The target was a VacJ-like protein from Neisseriaceae.

Target sequence: MYFVDRTAVVLKPTARFLEWLKSTDENMPDLTIEQLRANCSVFLVPQFDEPEAVVSYFDERYRQIFEAELAGWDIDKDKWPQDMGLKAFWEFFDIEIHDIVLNMEEAELNITPVFDNMM

Starting nanobody (VHH), numbered sequentially along the chain: QVQLQESGGGLVQAGGSLRLSCAASGNIGFRDFMGWYRQAPGKEREFVAGITFAGSADYADSVKGRFTISRDNAKNTVYLQMNSLKPEDTAVYYCAVGLLFGSLEVESMSYWGQGTQVTVSS

The predicted pose of the binder on its target:
Amino acid sequence: MYFVDRTAVVLKPTARFLEWLKSTDENMPDLTIEQLRANCSVFLVPQFDEPEAVVSYFDERYRQIFEAELAGWDIDKDKWPQDMGLKAFWEFFDIEIHDIVLNMEEAELNITPVFDNMM
Amino acid sequence: QVQLQESGGGLVQAGGSLRLSCAASGNIGFRDFMGWYRQAPGKEREFVAGITFAGSADYADSVKGRFTISRDNAKNTVYLQMNSLKPEDTAVYYCAVGLLFGSLEVESMSYWGQGTQVTVSS
Repeated sequence: MYFVDRTAVVLKPTARFLEWLKSTDENMPDLTIEQLRANCSVFLVPQFDEPEAVVSYFDERYRQIFEAELAGWDIDKDKWPQDMGLKAFWEFFDIEIHDIVLNMEEAELNITPVFDNMM
Repeated sequence: QVQLQESGGGLVQAGGSLRLSCAASGNIGFRDFMGWYRQAPGKEREFVAGITFAGSADYADSVKGRFTISRDNAKNTVYLQMNSLKPEDTAVYYCAVGLLFGSLEVESMSYWGQGTQVTVSS
């Protein structure tokens, strides 16, 4: 069992996100907020001394994350919110910060790029 | 874990139609993207069509207007209706499941079916 030199940040969709989802398709399944949060994205970020630095870290990088999260539900960009600014991002998501991150395996993590043209 | 079973492949004349099905066993989550990929002899595996849990679909340019993807979330099954088939559509068609996060690339898919052969004769 090994410590990971990262903080884990859970990006949790909000009721505002669910409201958007329900507005995009007349055939949208009847999801609850609990179902929407059952499998959230987890981001490994640098270990910061203060929670405010985690928020600032996302403030500088939010647009690609926002777009990737929306695309997982509706690929049609015309259906996305008109306002995709920083304020909208924090209306769509909450964060949950976890400082103890452990790798249970002997092997190191394998990593691959997610955004080839967005890196 | 997820297991995928394709069906509906076969031999068809050019201009004909086929309907592929892929049944998923195991837990399909609300974030799971389901798609169809194909591989012709001597070519790399390529994206054909995919659909989100919400029913949002995307298509390769080469199949737009001819192929339609649909999804039955209650049955964890995805369908590919292939109309106006051409000899160029001949390939092994694979069902795949993964998370759509920034890419539709083959390496973004976590689970694959065994494939079903589609052969379009002229």

Every structure and outcome described here was computed, and none was measured.

The first variant, Ala54Tyr, was a far poorer predicted binder than the starting design, which remained the reference. In the binder's CDR2, Ala54 had rested against target Met28 and Trp73. The variant could not be placed reliably on the target, so the cause is an inference: a rigid aromatic ring may have been too large for the space.

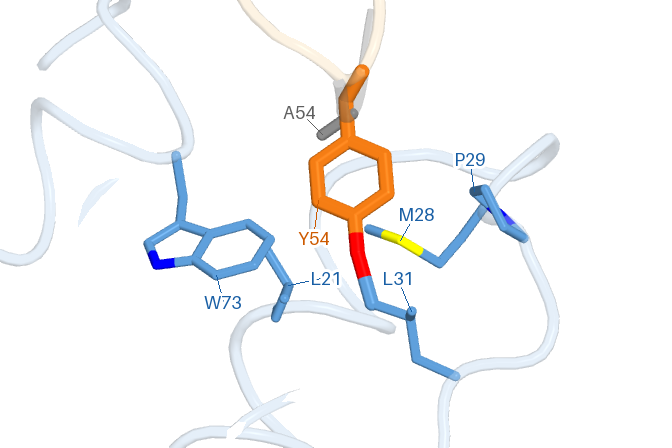
Ala54Tyr near target Leu21, Met28, Pro29 and Trp73, with the old side chain in gray, the new one in orange and target residues in blue. These views use one predicted model apiece and draw its polar contacts as dashes; the text goes by what most predictions agree on, which may be fewer bonds.

With Phe30Ile/Ala54Ile/Ser56Phe/Ala57Thr, predicted affinity fell sharply, and no dependable binding geometry emerged. Binder Phe30 had lain against target Leu31, Gln35 and Trp73, while Ala57 only grazed target Ile75. Binder Ser56 had hydrogen-bonded to target Asp74 and the backbone of Ile75, which a phenylalanine side chain cannot do. That made it a suspect, although this variant could not separate the four edits.

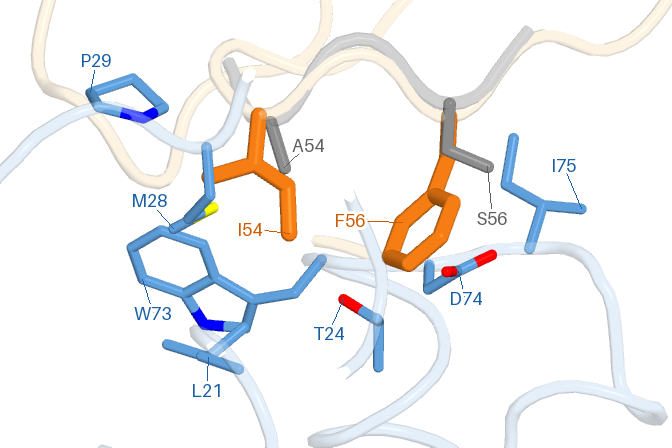
Ser56Phe and Ala54Ile laid onto the reference pose, near target Met28, Trp73, Asp74 and Ile75.

Ala54Ile alone gave a better predicted binder and became the reference. The isoleucine kept alanine's contacts with target Met28 and Trp73 and also reached Leu21, Pro29 and Asp74. Nearby, binder Arg31 gained contact with target Trp73, and binder Phe53 with target Leu31. A branched aliphatic side chain probably filled a largely hydrophobic hollow that alanine left partly empty and tyrosine could not fit.

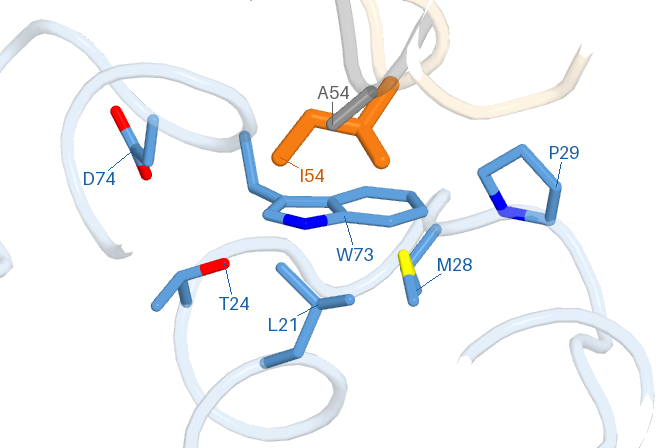
Ala54Ile among target Leu21, Met28, Pro29, Trp73 and Asp74.

Phe30Ile/Leu100Tyr/Leu104Trp/Glu107Phe raised predicted affinity, and all four edits joined Ile54 in the new reference. In CDR3, Leu100 had touched target Gly72 and Ile75; tyrosine instead lay against Ala68, Glu69 and Val114 and hydrogen-bonded to Glu69. Binder Phe101, which had covered that patch in the starting design, now met target Ala71 and Ile75. Positions 104 and 107 had made no lasting contact, but Trp104 reached target Ile75, and Phe107 reached target Pro113, Phe115 and Asp116.

In CDR1, Ile30 kept target Gln35 and Trp73 but gave up Leu31. Binder Arg31 lost some packing, and Thr52 exchanged target Ile75 for Gly72. The wider aromatic surface of CDR3 plausibly drove the gain, though no single edit could be credited from this comparison.

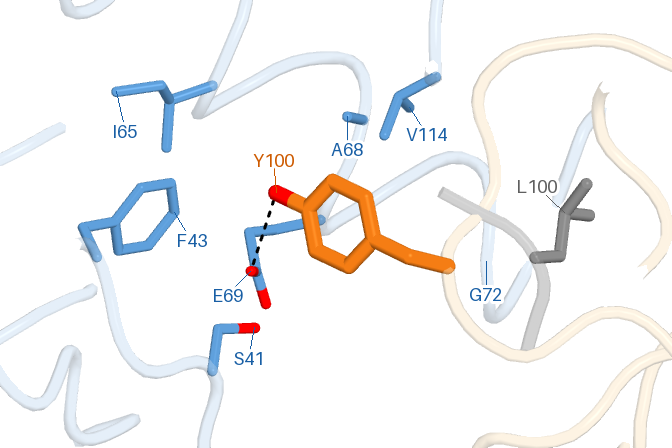
Leu100Tyr beside target Ala68, Glu69, Gly72 and Val114.

Phe53Asp made predicted binding much weaker and left the nanobody's placement uncertain. The CDR2 phenylalanine had sat against target Pro29, a common pairing of aromatic and proline rings. Aspartate presumably removed that packing and brought a charge to a nonpolar surface.

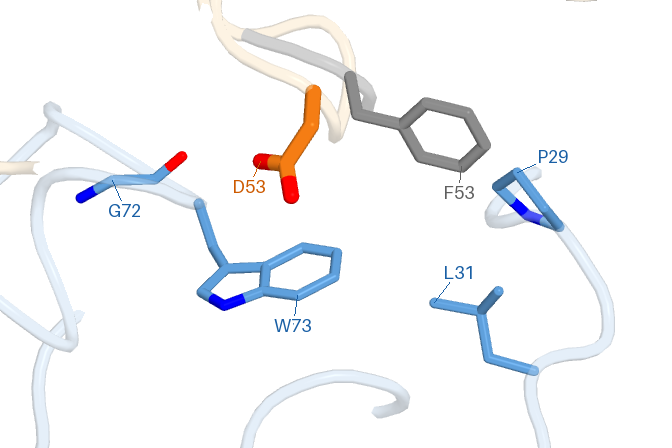
Phe53Asp overlaid on the reference pose, with target Pro29, Leu31 and Trp73.

Thr52Asp was a far poorer predicted binder than the reference. Thr52, in CDR2, had fitted against target Gly72 and Trp73 and hydrogen-bonded to the Trp73 backbone. No convincing complex was obtained for the variant. Aspartate lacks threonine's hydroxyl donor and methyl group, and its charge may also have been unwelcome near target Asp74.

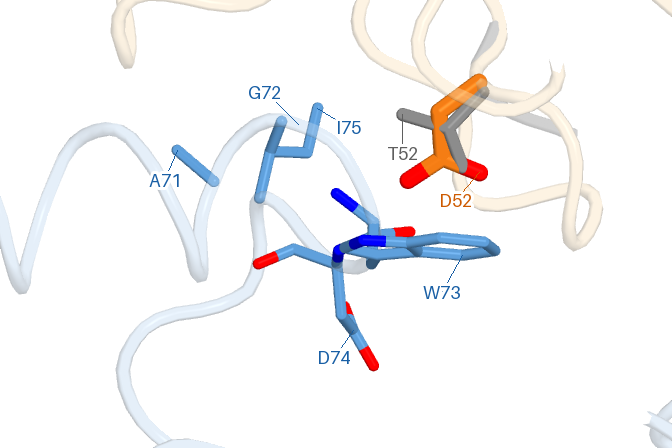
Thr52Asp laid onto the reference pose, alongside target Gly72, Trp73 and Asp74.

For Ser56Phe, predicted affinity dropped steeply, with no well-defined binding mode. The likely cost was trading serine's hydrogen bonds to target Asp74 and Ile75 for a bulky ring at a polar spot. This edit might therefore have been enough to sink the earlier combination that contained it, although the background differed.

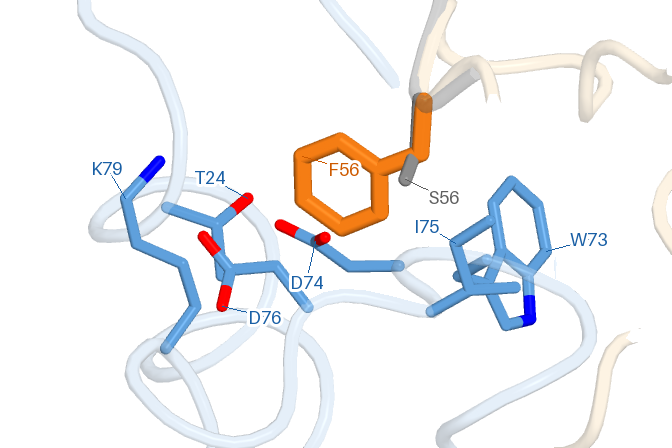
Ser56Phe superimposed on the reference pose, near target Asp74, Ile75 and Asp76.

Arg31Ile greatly weakened predicted binding. From CDR1, the arginine had formed a salt bridge with target Glu69 and hydrogen bonds to Ser41 and the backbone of Asn39. A short, nonpolar side chain can supply none of these, which probably explains why the variant found no reliable position on the target.

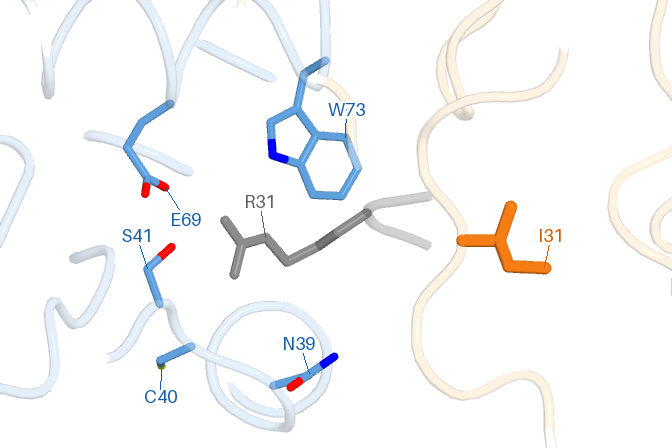
Arg31Ile laid onto the reference pose, with target Asn39, Ser41, Glu69 and Trp73.

The combination Phe53Ile/Ser56Asp/Tyr100Trp/Phe101Tyr gave a much poorer predicted binder, whose contacts could not be assigned with confidence. The edits took away the ring facing target Pro29, introduced a carboxylate near target Asp74 and enlarged both aromatics along the target helix bearing Ala68 and Ala71. Any of these could have contributed.

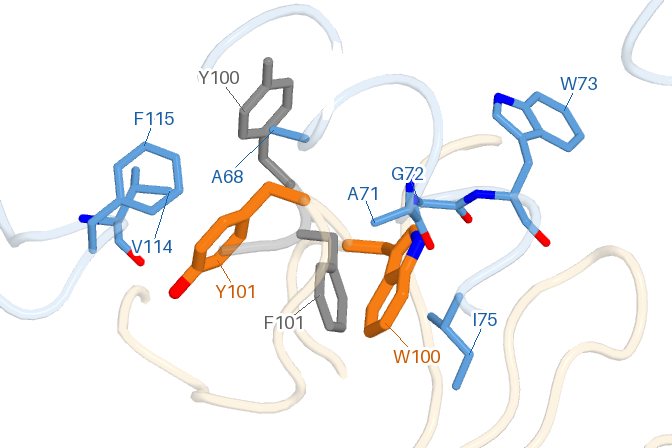
Phe101Tyr and Tyr100Trp overlaid on the reference pose, near target Ala68, Ala71, Ile75 and Val114.

With Phe53Tyr/Ile54Pro/Phe101Trp/Ser108Phe, predicted affinity fell, and the nanobody shifted on the target. Binder Tyr53 still met target Pro29, but Pro54 held only target Met28 and Trp73, as alanine once had. Binder Phe108 touched target Val114 without serine's hydrogen bond to its backbone. Binder Trp101 spread over target Phe43, Ile65, Ala68, Glu69 and Val114 and hydrogen-bonded to Glu69, while binder Tyr100 lost its hold on Ala68 and Glu69. The tryptophan's gains thus seemed to come partly at its neighbor's expense, though its effect was not isolated.

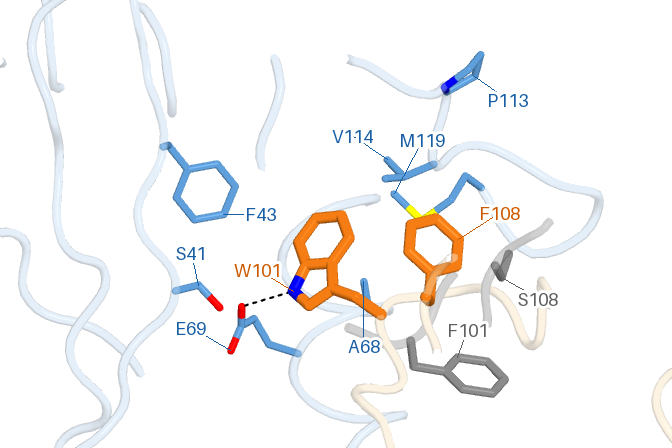
Phe101Trp and Ser108Phe with target Phe43, Ala68, Glu69 and Val114.

Predicted binding of Ile30Asn/Arg31Phe/Ile54Asn/Ala57Pro was far weaker, and no trustworthy arrangement of the complex appeared. Losing the polar network of binder Arg31 may have sufficed, given Arg31Ile. The variant also made two hydrophobic contact positions polar and added a proline that could have distorted CDR2.

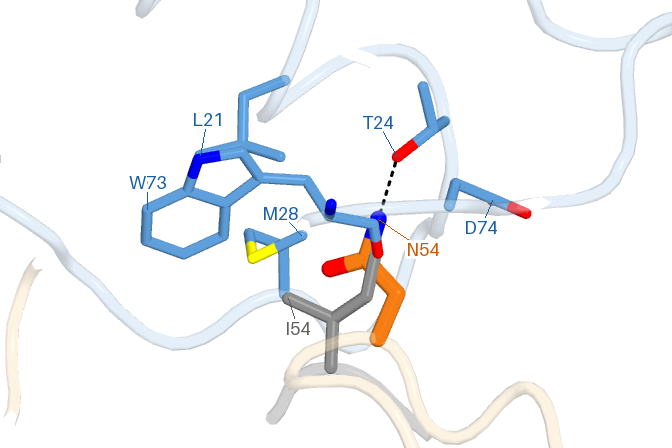
Ile54Asn among target Leu21, Met28, Trp73 and Asp74.

The reversion Tyr100Leu lowered predicted affinity. Leucine touched only target Gly72, giving up the packing against Ala68, Glu69 and Val114 and the hydrogen bond to Glu69. Binder Phe101 left target Ala71 and Ile75 for Phe43, Ala68 and Glu69, apparently without making up the loss. This isolated a contribution from Tyr100 and suggested that it let the two neighboring rings cover separate patches.

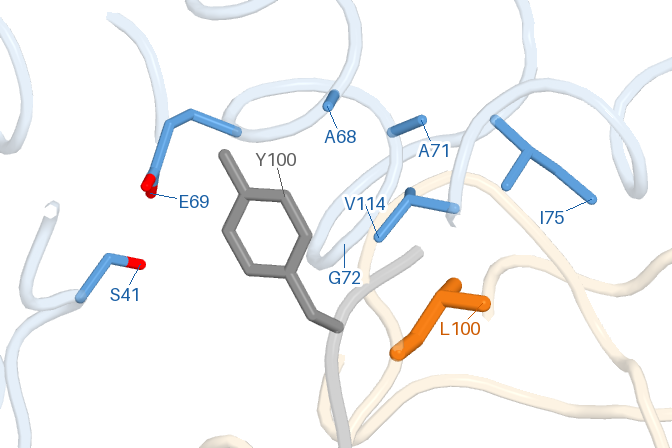
Tyr100Leu beside target Ala68, Glu69, Gly72 and Val114.

Ile30Leu/Ser56Asp/Phe101Leu/Phe107Pro was a far poorer predicted binder and had no settled placement. It removed the CDR3 rings that had covered target Ala71 and Ile75 and the stretch around Phe115. Binder Asp56 may also have been repelled by target Asp74, but that edit was never tested alone.

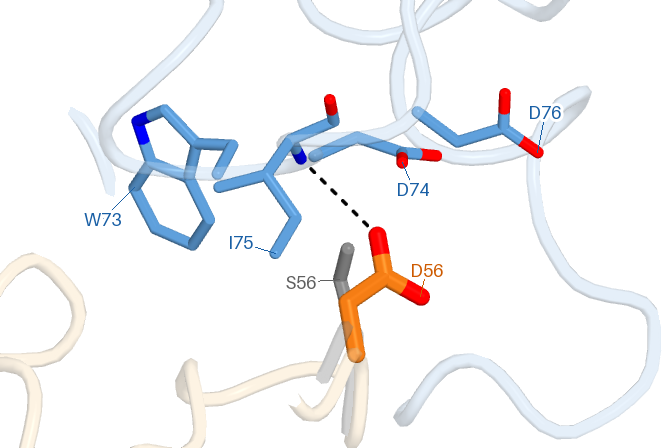
Ser56Asp near target Trp73, Asp74, Ile75 and Asp76.

With Ser56Asn, predicted binding was weaker. Asparagine preserved the hydrogen bonds to target Asp74 and the Ile75 backbone, and the only loss was between binder Thr52 and target Gly72. The contacts did not clearly explain the result; the site may simply have suited a smaller side chain.

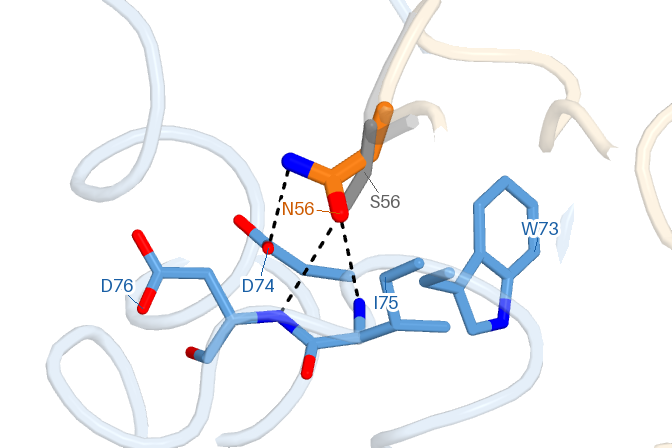
Ser56Asn alongside target Trp73, Asp74, Ile75 and Asp76.

Ile30Met/Tyr100Leu/Phe107Arg/Ser108Ala brought a large fall in predicted affinity. Binder Met30 kept isoleucine's contacts, but Leu100 retained only target Val114, and Ala108 lost the hydrogen bond to that residue's backbone. Binder Arg107 formed a salt bridge with target Asp116 in place of the ring's packing against Pro113, Phe115 and Asp116. The fall exceeded that of Tyr100Leu alone, suggesting that the other edits together added a cost despite the new charge pair.

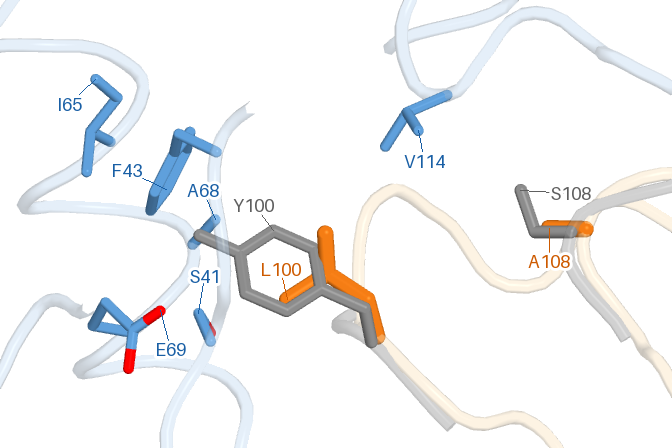
Tyr100Leu and Ser108Ala with target Phe43, Ala68, Glu69 and Val114.

Tyr100Asp left predicted binding much weaker. Like leucine in the single reversion, aspartate touched only target Gly72, and binder Phe101 moved toward target Phe43 and Ala68. The heavier penalty may have come from placing a negative charge near target Glu69 in addition to losing the ring.

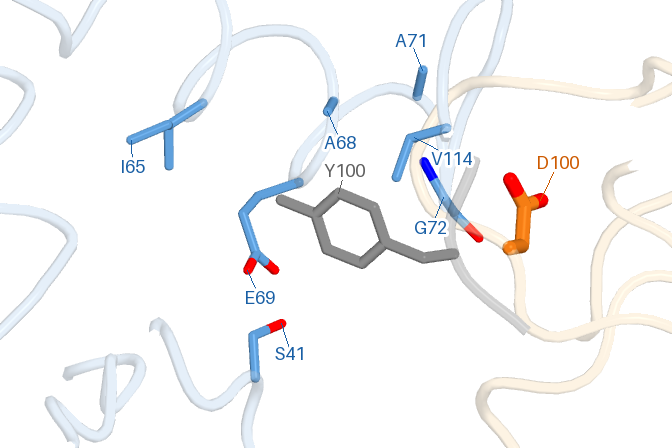
Tyr100Asp near target Ala68, Glu69, Gly72 and Val114.

The best design overall was Phe30Ile/Ala54Ile/Leu100Tyr/Leu104Trp/Glu107Phe, a far better predicted binder than the starting nanobody, with a confidently modelled interface.

Final sequence: QVQLQESGGGLVQAGGSLRLSCAASGNIGIRDFMGWYRQAPGKEREFVAGITFIGSADYADSVKGRFTISRDNAKNTVYLQMNSLKPEDTAVYYCAVGLYFGSWEVFSMSYWGQGTQVTVSS

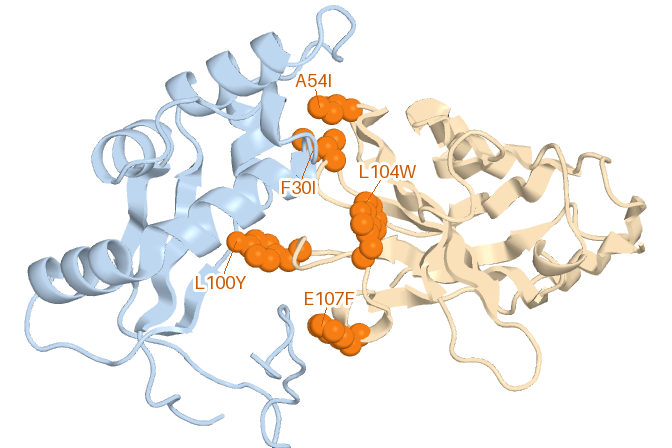
The whole final complex, with the target in pale blue, the binder in pale orange and side chains that differ from the start as orange spheres.

The predictions favored a binder that combined precise polar anchors with well-fitted hydrophobic packing. The anchors were arginine at 31 for target Asn39, Ser41 and Glu69, and small hydroxyl side chains, threonine at 52 and serine at 56, for the target loop from Trp73 to Ile75. Packing was best with phenylalanine at 53 against target Pro29, isoleucine at 54 among target Leu21, Met28 and Trp73, and tyrosine at 100, which offered both a ring and a hydrogen bond to target Glu69. Binder Ile30, Phe101, Trp104, Phe107 and Ser108 extended the interface, but were only ever edited in groups, so their individual value was less certain. The predictions argued against aspartate at 52, 53 or 100, a bulky ring at 54 or 56, and loss of Arg31, and even asparagine at 56 carried a cost despite keeping serine's hydrogen bonds.